Varying a nanobody against a DUF2524 family protein

The starting design was a 122-residue nanobody (VHH) that sat against a largely helical surface of its target, a DUF2524 family protein from Bacillaceae, meeting it through the CDR2 and CDR3 loops. All structures and binding outcomes described here were computed, not measured.

Target sequence: MTHQMEFLHEQLNNARLAVERNQQNDTGYSEAQQYIKLAEEALNEIMQSNDKEDNKEIQRATDLLRLLEETNQATT

Starting nanobody: QVQLVESGGGSVQPGESLRLSCQASGRSISNYIMAWYRQAPGKQRELVARIYTNGNAKYGDSAWGRFTISRDNTRNTVYLQMTSLNVEDTAVYYCNGIKLEPNPYEGFSEYWGRGTQVTVSS

Backbone model:
Amino acid sequence: MTHQMEFLHEQLNNARLAVERNQQNDTGYSEAQQYIKLAEEALNEIMQSNDKEDNKEIQRATDLLRLLEETNQATT
Amino acid sequence: QVQLVESGGGSVQPGESLRLSCQASGRSISNYIMAWYRQAPGKQRELVARIYTNGNAKYGDSAWGRFTISRDNTRNTVYLQMTSLNVEDTAVYYCNGIKLEPNPYEGFSEYWGRGTQVTVSS
């Protein structure tokens, strides 16, 4: 697990928590968007390194980001 | 693990209505994002409607304001009310559930029902 993959998962977890707060009380939209953006940037950097060993984790992260963005947009 | 079972499918004529049900068992769906998808022969599976844990809904283009997704967490059930059906709505309809996992390395878990056939023919 590279340092970039660890950073990506940290941002994904932060985004998940903010999305869940936004679903509950409408207070996490901007925070979730910030973490989603950080996760997207980290994912893009990992993809540019051409590290094909992480293809399955990259796909899972991509799917999770899409889900988090859709969920966050639906909760405001 | 949650198990999802769809019901309410059948054959109807254009313009008629159907109500699909998705009964969940094994786990409460109160913290699941639930959805209906459909797949017509020769086509890719497409989103029909999604309902989030707070009750807000998102609809795919195919629904066009004719379909309504709803959930009843006390009955552990999700519904799809379909009205003004036409021949192009003929498909297998699938119930879907997604749970965001607390462990970031697990991401989310996704569950599918076996589907229920809806046939609209004149």
């Amino acid at each position: 697990m590279t340092h970039q993959m660890e950073f990506l998962h940290e941002q994904l977890n932060n985004a998940r928590l903010a999305v869940e707060r936004n679903q509950q009380n409408d207070t996490g939209y901007s925070e979730a968007q910030q973490y989603i953006k950080l996760a997207e940037e980290a994912l893009n950097e990992i993809m540019q390194s051409n590290d094909k060993e992480d293809n399955k984790e990259i796909q899972r992260a991509t799917d999770l980001l899409r889900l988090l963005e859709e969920t966050n947009q639906a909760t405001t | 693990q949650v198990q999802l079972v769809e019901s309410g499918g059948g054959s109807v004529q254009p313009g008629e209505s159907l109500r699909l049900s998705c009964q969940a068992s094994g786990r409460s769906i109160s913290n699941y994002i639930m959805a209906w998808y459909r797949q017509a022969p020769g086509k890719q599976r497409e989103l029909v409607a999604r309902i989030y844990t707070n009750g807000n809904a998102k609809y795919g283009d195919s629904a066009w304001g004719r379909f309504t997704i709803s959930r009843d967490n006390t009955r552990n059930t999700v519904y799809l009310q379909m009205t003004s059906l036409n021949v192009e709505d003929t498909a297998v309809y699938y119930c879907n559930g997604i749970k965001l996992e607390p462990n970031p390395y697990e991401g989310f878990s996704e569950y599918w029902g076996r589907g229920t056939q809806v046939t609209v023919s004149s």

Residues are numbered sequentially along each chain, not by an antibody scheme. In CDR2, Arg50 and Lys58 formed salt bridges with target Glu70, Tyr52 lay against target Thr71 and Ala74, and Thr53 hydrogen-bonded to target Gln23. In CDR3, Ile98, Leu100 and Phe108 covered a hydrophobic patch made of target Leu64, Leu67 and Leu68. The backbone of binder Glu101 and Pro102 hydrogen-bonded to target Arg16, while binder Pro104 and Tyr105 rested near target His9. Each variant was built on the best design so far, called the reference, and compared with it.

Asn54Ser, in CDR2, made the modelled interaction weaker. The asparagine had only grazed target Gln23, Ala74 and Thr75, and with the shorter serine the nanobody could not be placed reliably. Such light contacts did not explain the loss, and Asn54 stayed.

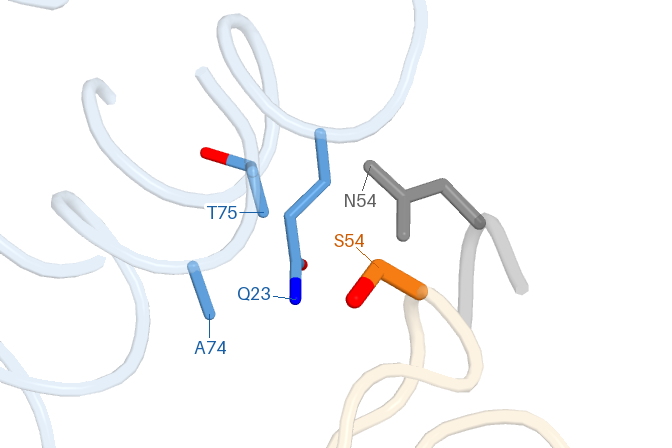
Asn54Ser near target Gln23, Ala74 and Thr75, with the old side chain in gray, the new one in orange and target residues in blue. Throughout, dashed lines are the polar contacts of just the one model drawn; the text goes by what most predictions agree on, which may be fewer bonds.

With Ile98Val, in CDR3, computed binding went down. Isoleucine had leaned on target Leu67, whereas the variant had no dependable binding geometry. Valine is one carbon smaller, so it may have fallen short of the leucine patch.

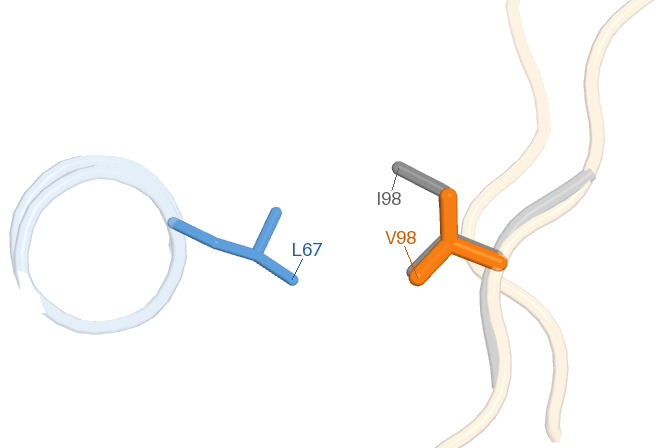
Ile98Val beside target Leu67, with the variant superimposed on the earlier design's pose.

Tyr105Ala, farther along CDR3, improved the modelled interface. The tyrosine had lain against target Met1 and His9. Alanine gave up those contacts, and its backbone formed a hydrogen bond to target Arg60. Since a methyl side chain cannot make such a bond itself, the benefit may have come from the loop settling differently. This variant became the reference.

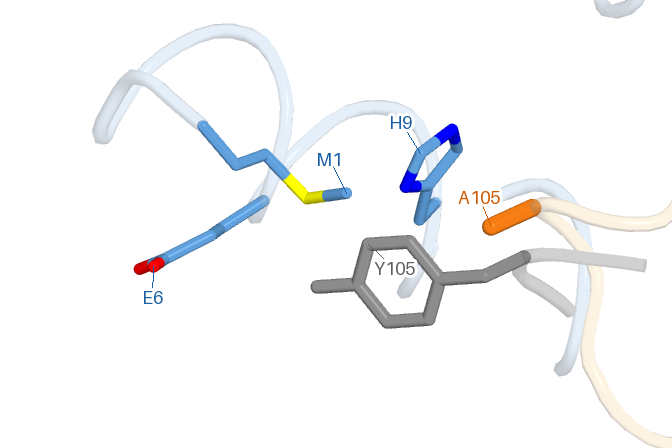
Tyr105Ala with target Met1, Glu6 and His9.

The modelled interface deteriorated with Lys58His, in CDR2. In the current reference the lysine only brushed target Glu70, and histidine kept no lasting contact. A shorter, mostly neutral side chain might have lost some attraction to the glutamate, though so faint a contact was thin evidence. Lys58 was retained.

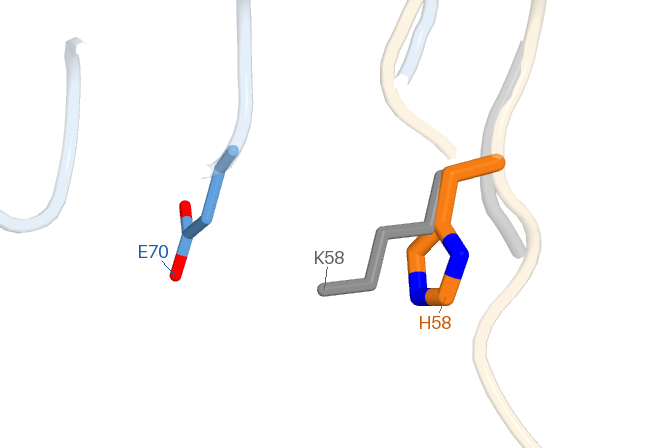
Lys58His and target Glu70.

Gly107Asp, in CDR3, made the modelled interaction much weaker. Glycine had been in marginal contact with target Arg60 and Leu64, and the aspartate variant gave no trustworthy placement. Despite the nearby arginine, a carboxylate may have been poorly suited to a site beside target Leu64 and the like-charged Glu57.

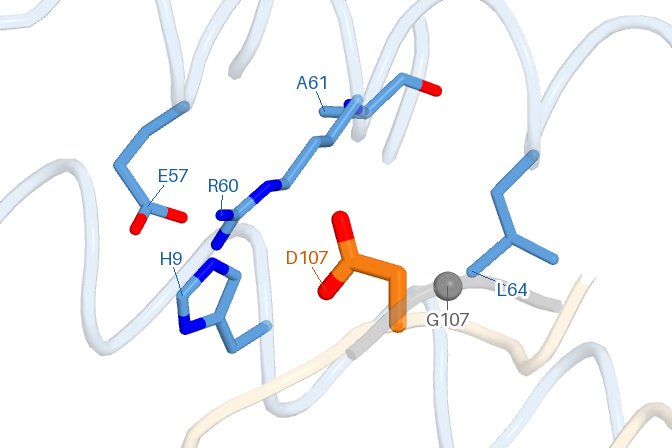
Gly107Asp among target His9, Glu57, Arg60, Ala61 and Leu64.

Next door, Phe108Leu sent computed binding sharply down. The phenylalanine ring had covered target Asp63, Leu64 and Leu67, and without it the arrangement of the complex became uncertain. Leucine is also hydrophobic, which suggested that this site depended on the size or flat face of the ring as well.

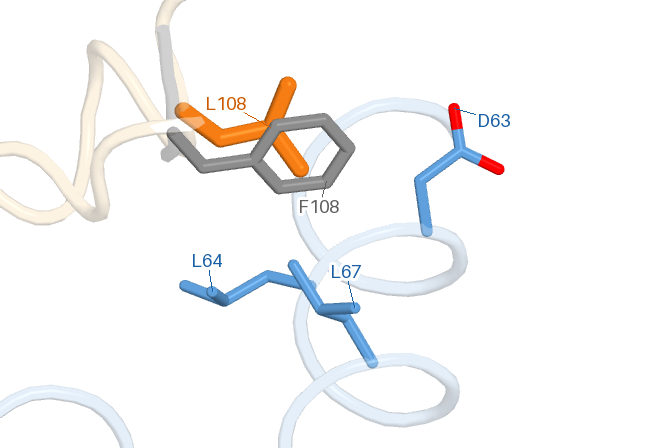
Phe108Leu with target Asp63, Leu64 and Leu67.

Thr53Asn, in CDR2, weakened the modelled interaction. Threonine had hydrogen-bonded to target Gln23, while asparagine merely rested against it. Both side chains are polar, but their donors and acceptors lie at different distances from the backbone, and the amide probably did not line up with its partner.

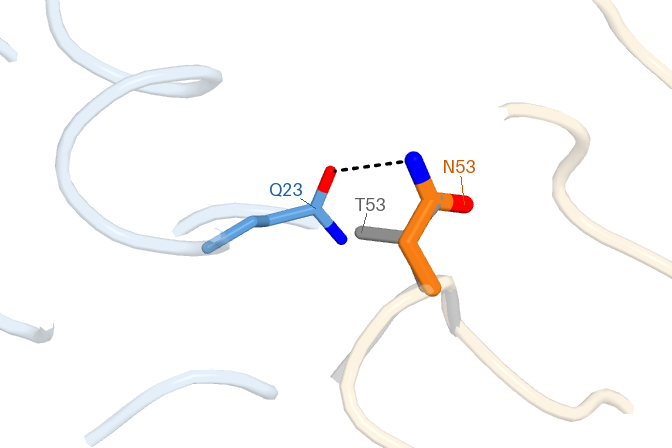
Thr53Asn beside target Gln23.

With Pro102Tyr, in CDR3, the modelled interface deteriorated greatly. The proline backbone had accepted a hydrogen bond from target Arg16, and the variant could not be positioned with any certainty. A bulky ring here may have crowded the target or bent the loop out of shape. The reference still carried only Tyr105Ala.

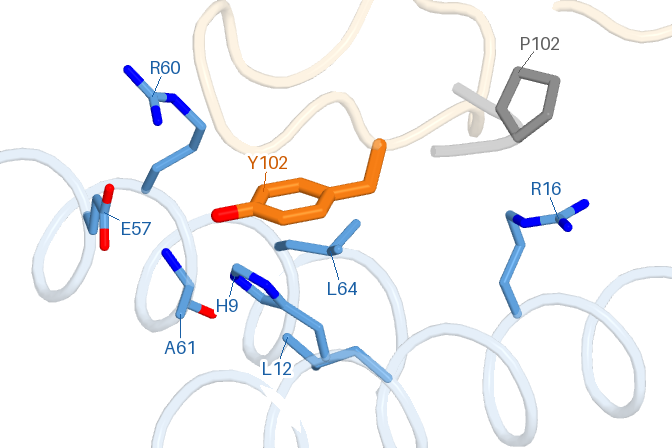
Pro102Tyr, overlaid on the earlier design's pose, with target His9, Leu12, Arg16, Glu57, Arg60, Ala61 and Leu64.

Leu100Phe, also in CDR3, made the modelled interaction much stronger. Leucine had touched target Arg16, Leu67 and Leu68. Phenylalanine kept all of these and also reached target Leu64 and Thr71, so the larger ring probably covered the hydrophobic patch more fully. This mirrored binder position 108, where phenylalanine had also outperformed leucine on the same patch. Phe100 was carried forward in the new reference.

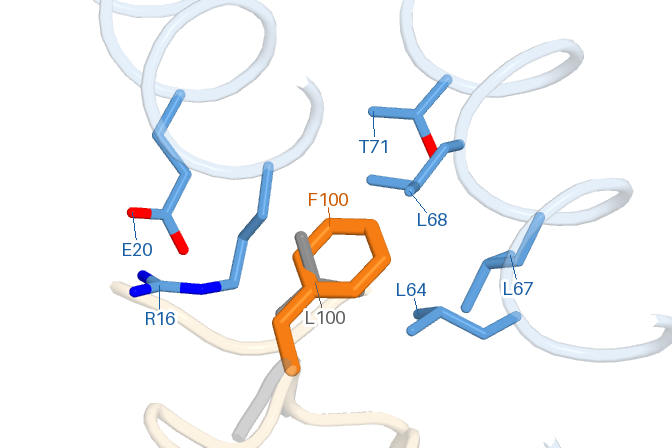
Leu100Phe surrounded by target Arg16, Glu20, Leu64, Leu67, Leu68 and Thr71.

Pro102Asp left computed binding about the same. Aspartate preserved the backbone hydrogen bond to target Arg16 and added a salt bridge to it, and binder Asn56 came to rest on target Ala74. The cost of stripping water from the charges, or of losing proline's rigidity, may have cancelled those gains. Proline was evidently replaceable here, which made bulk the likelier trouble with tyrosine. The reference kept Pro102.

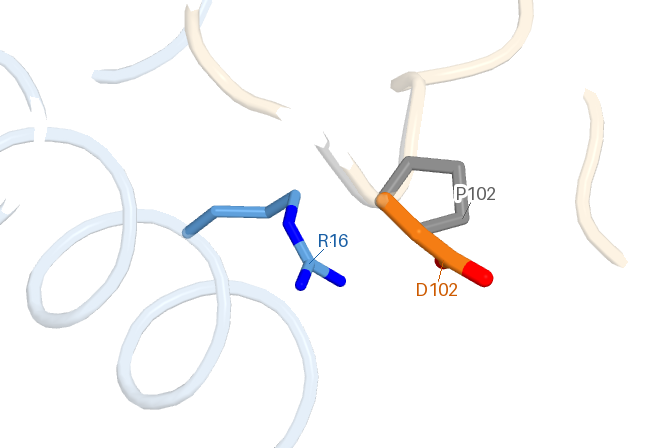
Pro102Asp and target Arg16.

Thr53Ile + Ala105Tyr + Gly107Tyr changed both loops at once, and computed binding went up. Ile53 lay against target Gln23 and hydrogen-bonded to it through the binder backbone, replacing threonine's bond. The restored Tyr105 traded alanine's backbone bond to target Arg60 for contact with target His9. Where glycine had hardly met the target, Tyr107 hydrogen-bonded to His9 and Glu57 and also nestled against Leu12, Arg60, Ala61 and Leu64, a mixed surface plausibly suited to a ring with a polar tip. Binder Asn54 gained hydrogen bonds to target Gln23 and Ala74, and binder Asn56 gained contact with that alanine. No single substitution could be credited from this comparison, and all three entered the reference.

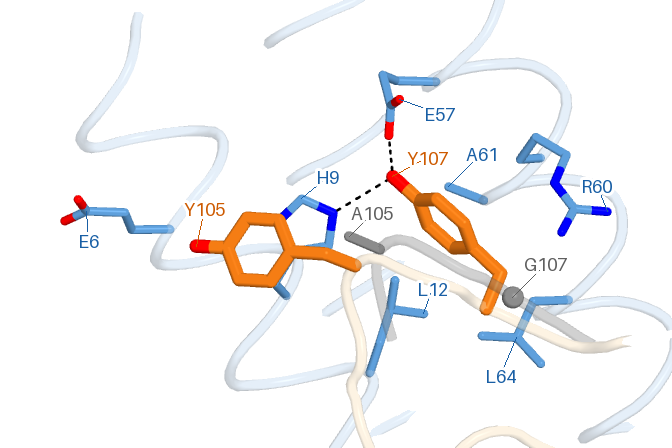
Gly107Tyr and Ala105Tyr with target Glu6, His9, Leu12, Glu57, Arg60, Ala61 and Leu64.

Lys58Gln made no appreciable difference to the modelled interaction and was not adopted. By this stage the lysine had no persistent contact with the target, and neither did glutamine. A positive charge therefore seemed unnecessary here, a reason not to blame the earlier histidine result on charge alone.

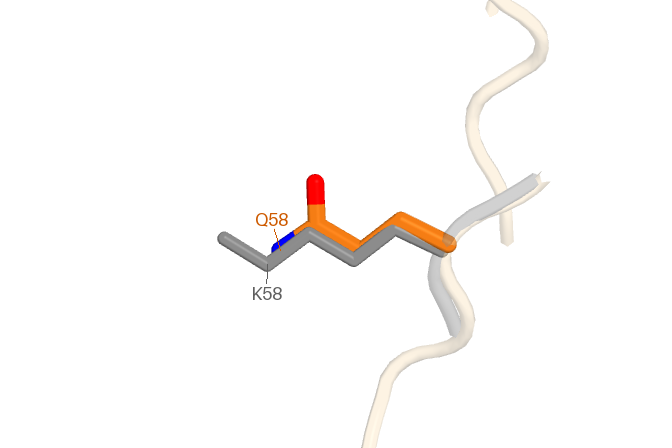
Lys58Gln, with no target residue near enough to be drawn.

Under Pro104Asp + Tyr105Phe + Tyr107Leu, all in CDR3, the modelled interface deteriorated severely. Pro104 had touched target His9 and Asn13, whereas aspartate stayed on His9 alone, adding a backbone hydrogen bond. Phe105 lost its hold on the target. Leu107 still met target Arg60, Ala61 and Leu64 but lacked tyrosine's hydrogen bonds. The unchanged binder Pro102 also lost its bond to target Arg16, suggesting that the loop had shifted. The damage could not be assigned to any one substitution.

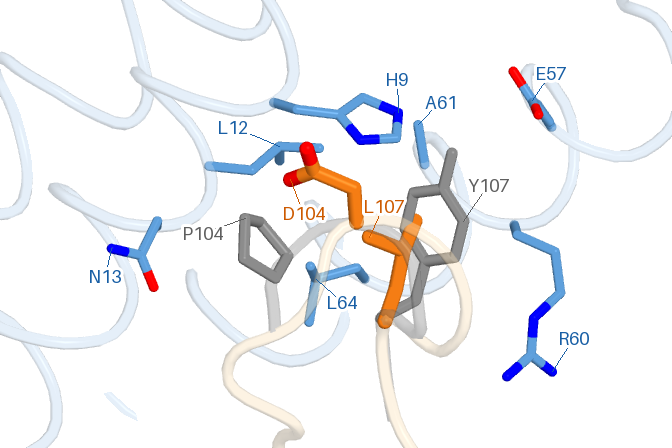
Tyr107Leu and Pro104Asp with target His9, Leu12, Asn13, Glu57, Arg60, Ala61 and Leu64.

Tyr32Leu + Ile53Val + Glu106Leu, one in each CDR, left the modelled interface about as good as before. Position 32 had no stable target contact with either side chain. Val53 only skimmed target Gln23, giving up isoleucine's closer fit and backbone bond. Leu106 retained glutamate's backbone hydrogen bond to target Arg60, an interaction that need not depend on the side chain. The set was tolerated, although opposing effects could have cancelled, and the reference was unchanged.

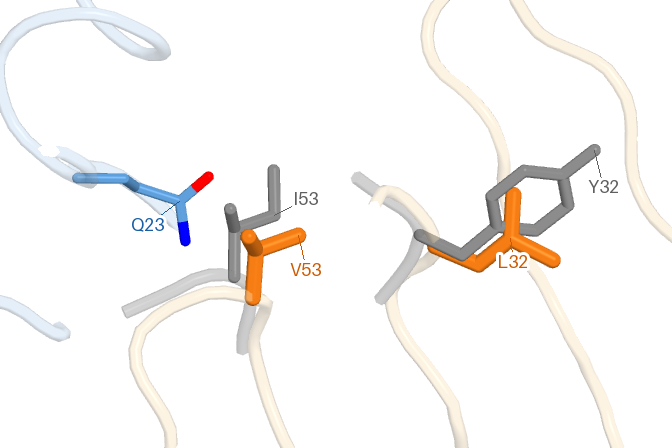
Ile53Val and Tyr32Leu, shown with target Gln23.

With the reversion Tyr107Gly, computed binding held roughly level. Tyrosine's hydrogen bonds and broad packing gave way to glancing contact with target Arg60 and Leu64. Binder Ile98 left target Leu67, and binder Glu106 and Phe108 lost their backbone bonds to target Arg60, while Tyr105 gained one. The contacts did not readily explain why so much could be lost at so little cost. The result suggested that the earlier joint gain had not required Tyr107, however well connected it looked. The reference nevertheless kept it, since glycine brought no improvement.

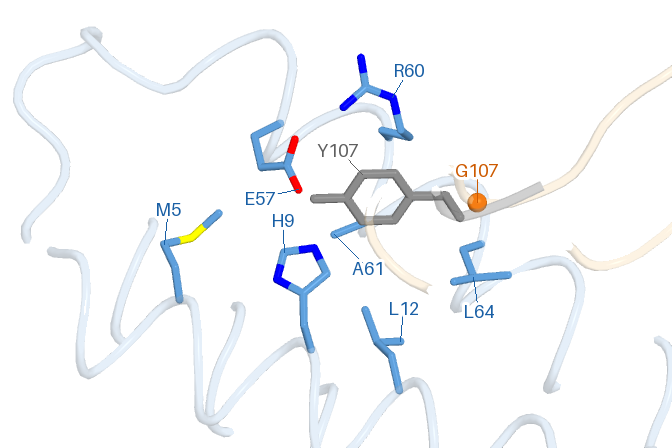
Tyr107Gly with target Met5, His9, Leu12, Glu57, Arg60, Ala61 and Leu64.

Tyr105Asp made the modelled interaction far weaker. The residue exchanged its contact with target His9 for a backbone bond to target Arg60. Binder Pro104 also bonded to Arg60 but left target Asn13, Pro102 lost its bond to target Arg16, and binder Ile33 replaced Ile98 against target Leu67. Alanine at position 105 had made the same kind of bond to Arg60 and helped in an earlier background, so losing the ring was unlikely to be the whole cause. The added charge, or the altered neighbours, may have led to a less favorable loop arrangement.

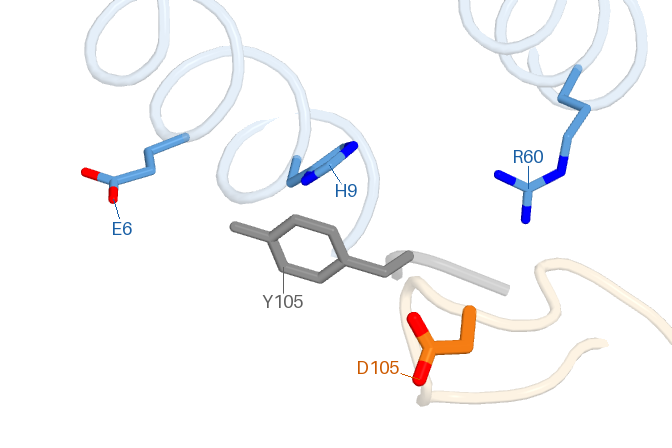
Tyr105Asp near target Glu6, His9 and Arg60.

Computed binding was essentially unmoved by Glu101Asp, in CDR3, which was not taken up. Both residues hydrogen-bonded to target Arg16 through the backbone, which probably explained why shortening the side chain mattered little.

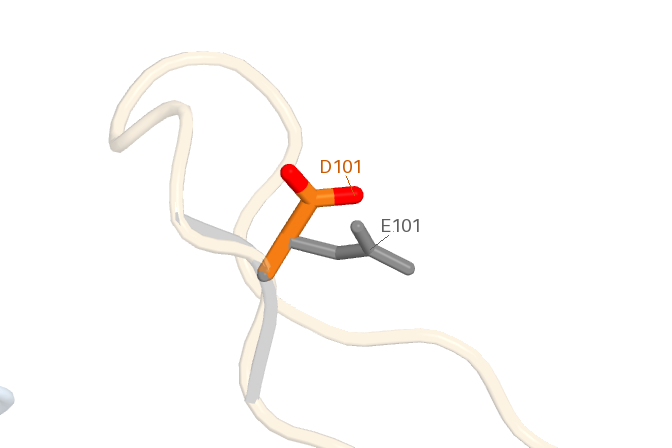
Glu101Asp, with no target residue within drawing distance.

The best design overall was the reference produced by Thr53Ile + Ala105Tyr + Gly107Tyr. Because position 105 had returned to tyrosine, it differed from the start by Thr53Ile + Leu100Phe + Gly107Tyr. Its modelled interaction was much stronger than that of the starting nanobody, and its interface was predicted with confidence.

Final nanobody: QVQLVESGGGSVQPGESLRLSCQASGRSISNYIMAWYRQAPGKQRELVARIYINGNAKYGDSAWGRFTISRDNTRNTVYLQMTSLNVEDTAVYYCNGIKFEPNPYEYFSEYWGRGTQVTVSS

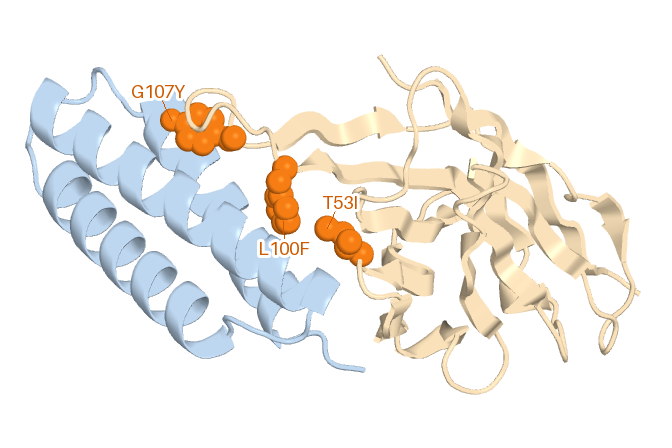
The whole final complex, with the target in pale blue, the binder in pale orange and the side chains that differ from the start as orange spheres.

Against this target, the predictions favored above all a well-covered patch at Leu64, Leu67 and Leu68. That meant phenylalanine rather than leucine at binder positions 100 and 108, and isoleucine rather than valine at 98. They also favored a CDR3 shape that presented the backbone of positions 101 and 102 to target Arg16, with either acidic residue accepted at 101 and proline or aspartate at 102. CDR2 completed the interface, with Arg50 paired to target Glu70 and Tyr52 on target Thr71 and Ala74, though neither was varied. Near target Gln23, asparagine was preferred to serine at 54, and the better designs had a beta-branched residue at 53. Position 107 accepted tyrosine or glycine, while the choice between alanine and tyrosine at 105 appeared to depend on the rest of the design.

The predictions disfavored smaller side chains over the leucine patch, tyrosine at 102, aspartate at 105 or 107, asparagine at 53 and histidine at 58. Extra contacts alone did not guarantee higher computed binding, and the clearest single gain came from a larger aromatic side chain on the target's hydrophobic patch.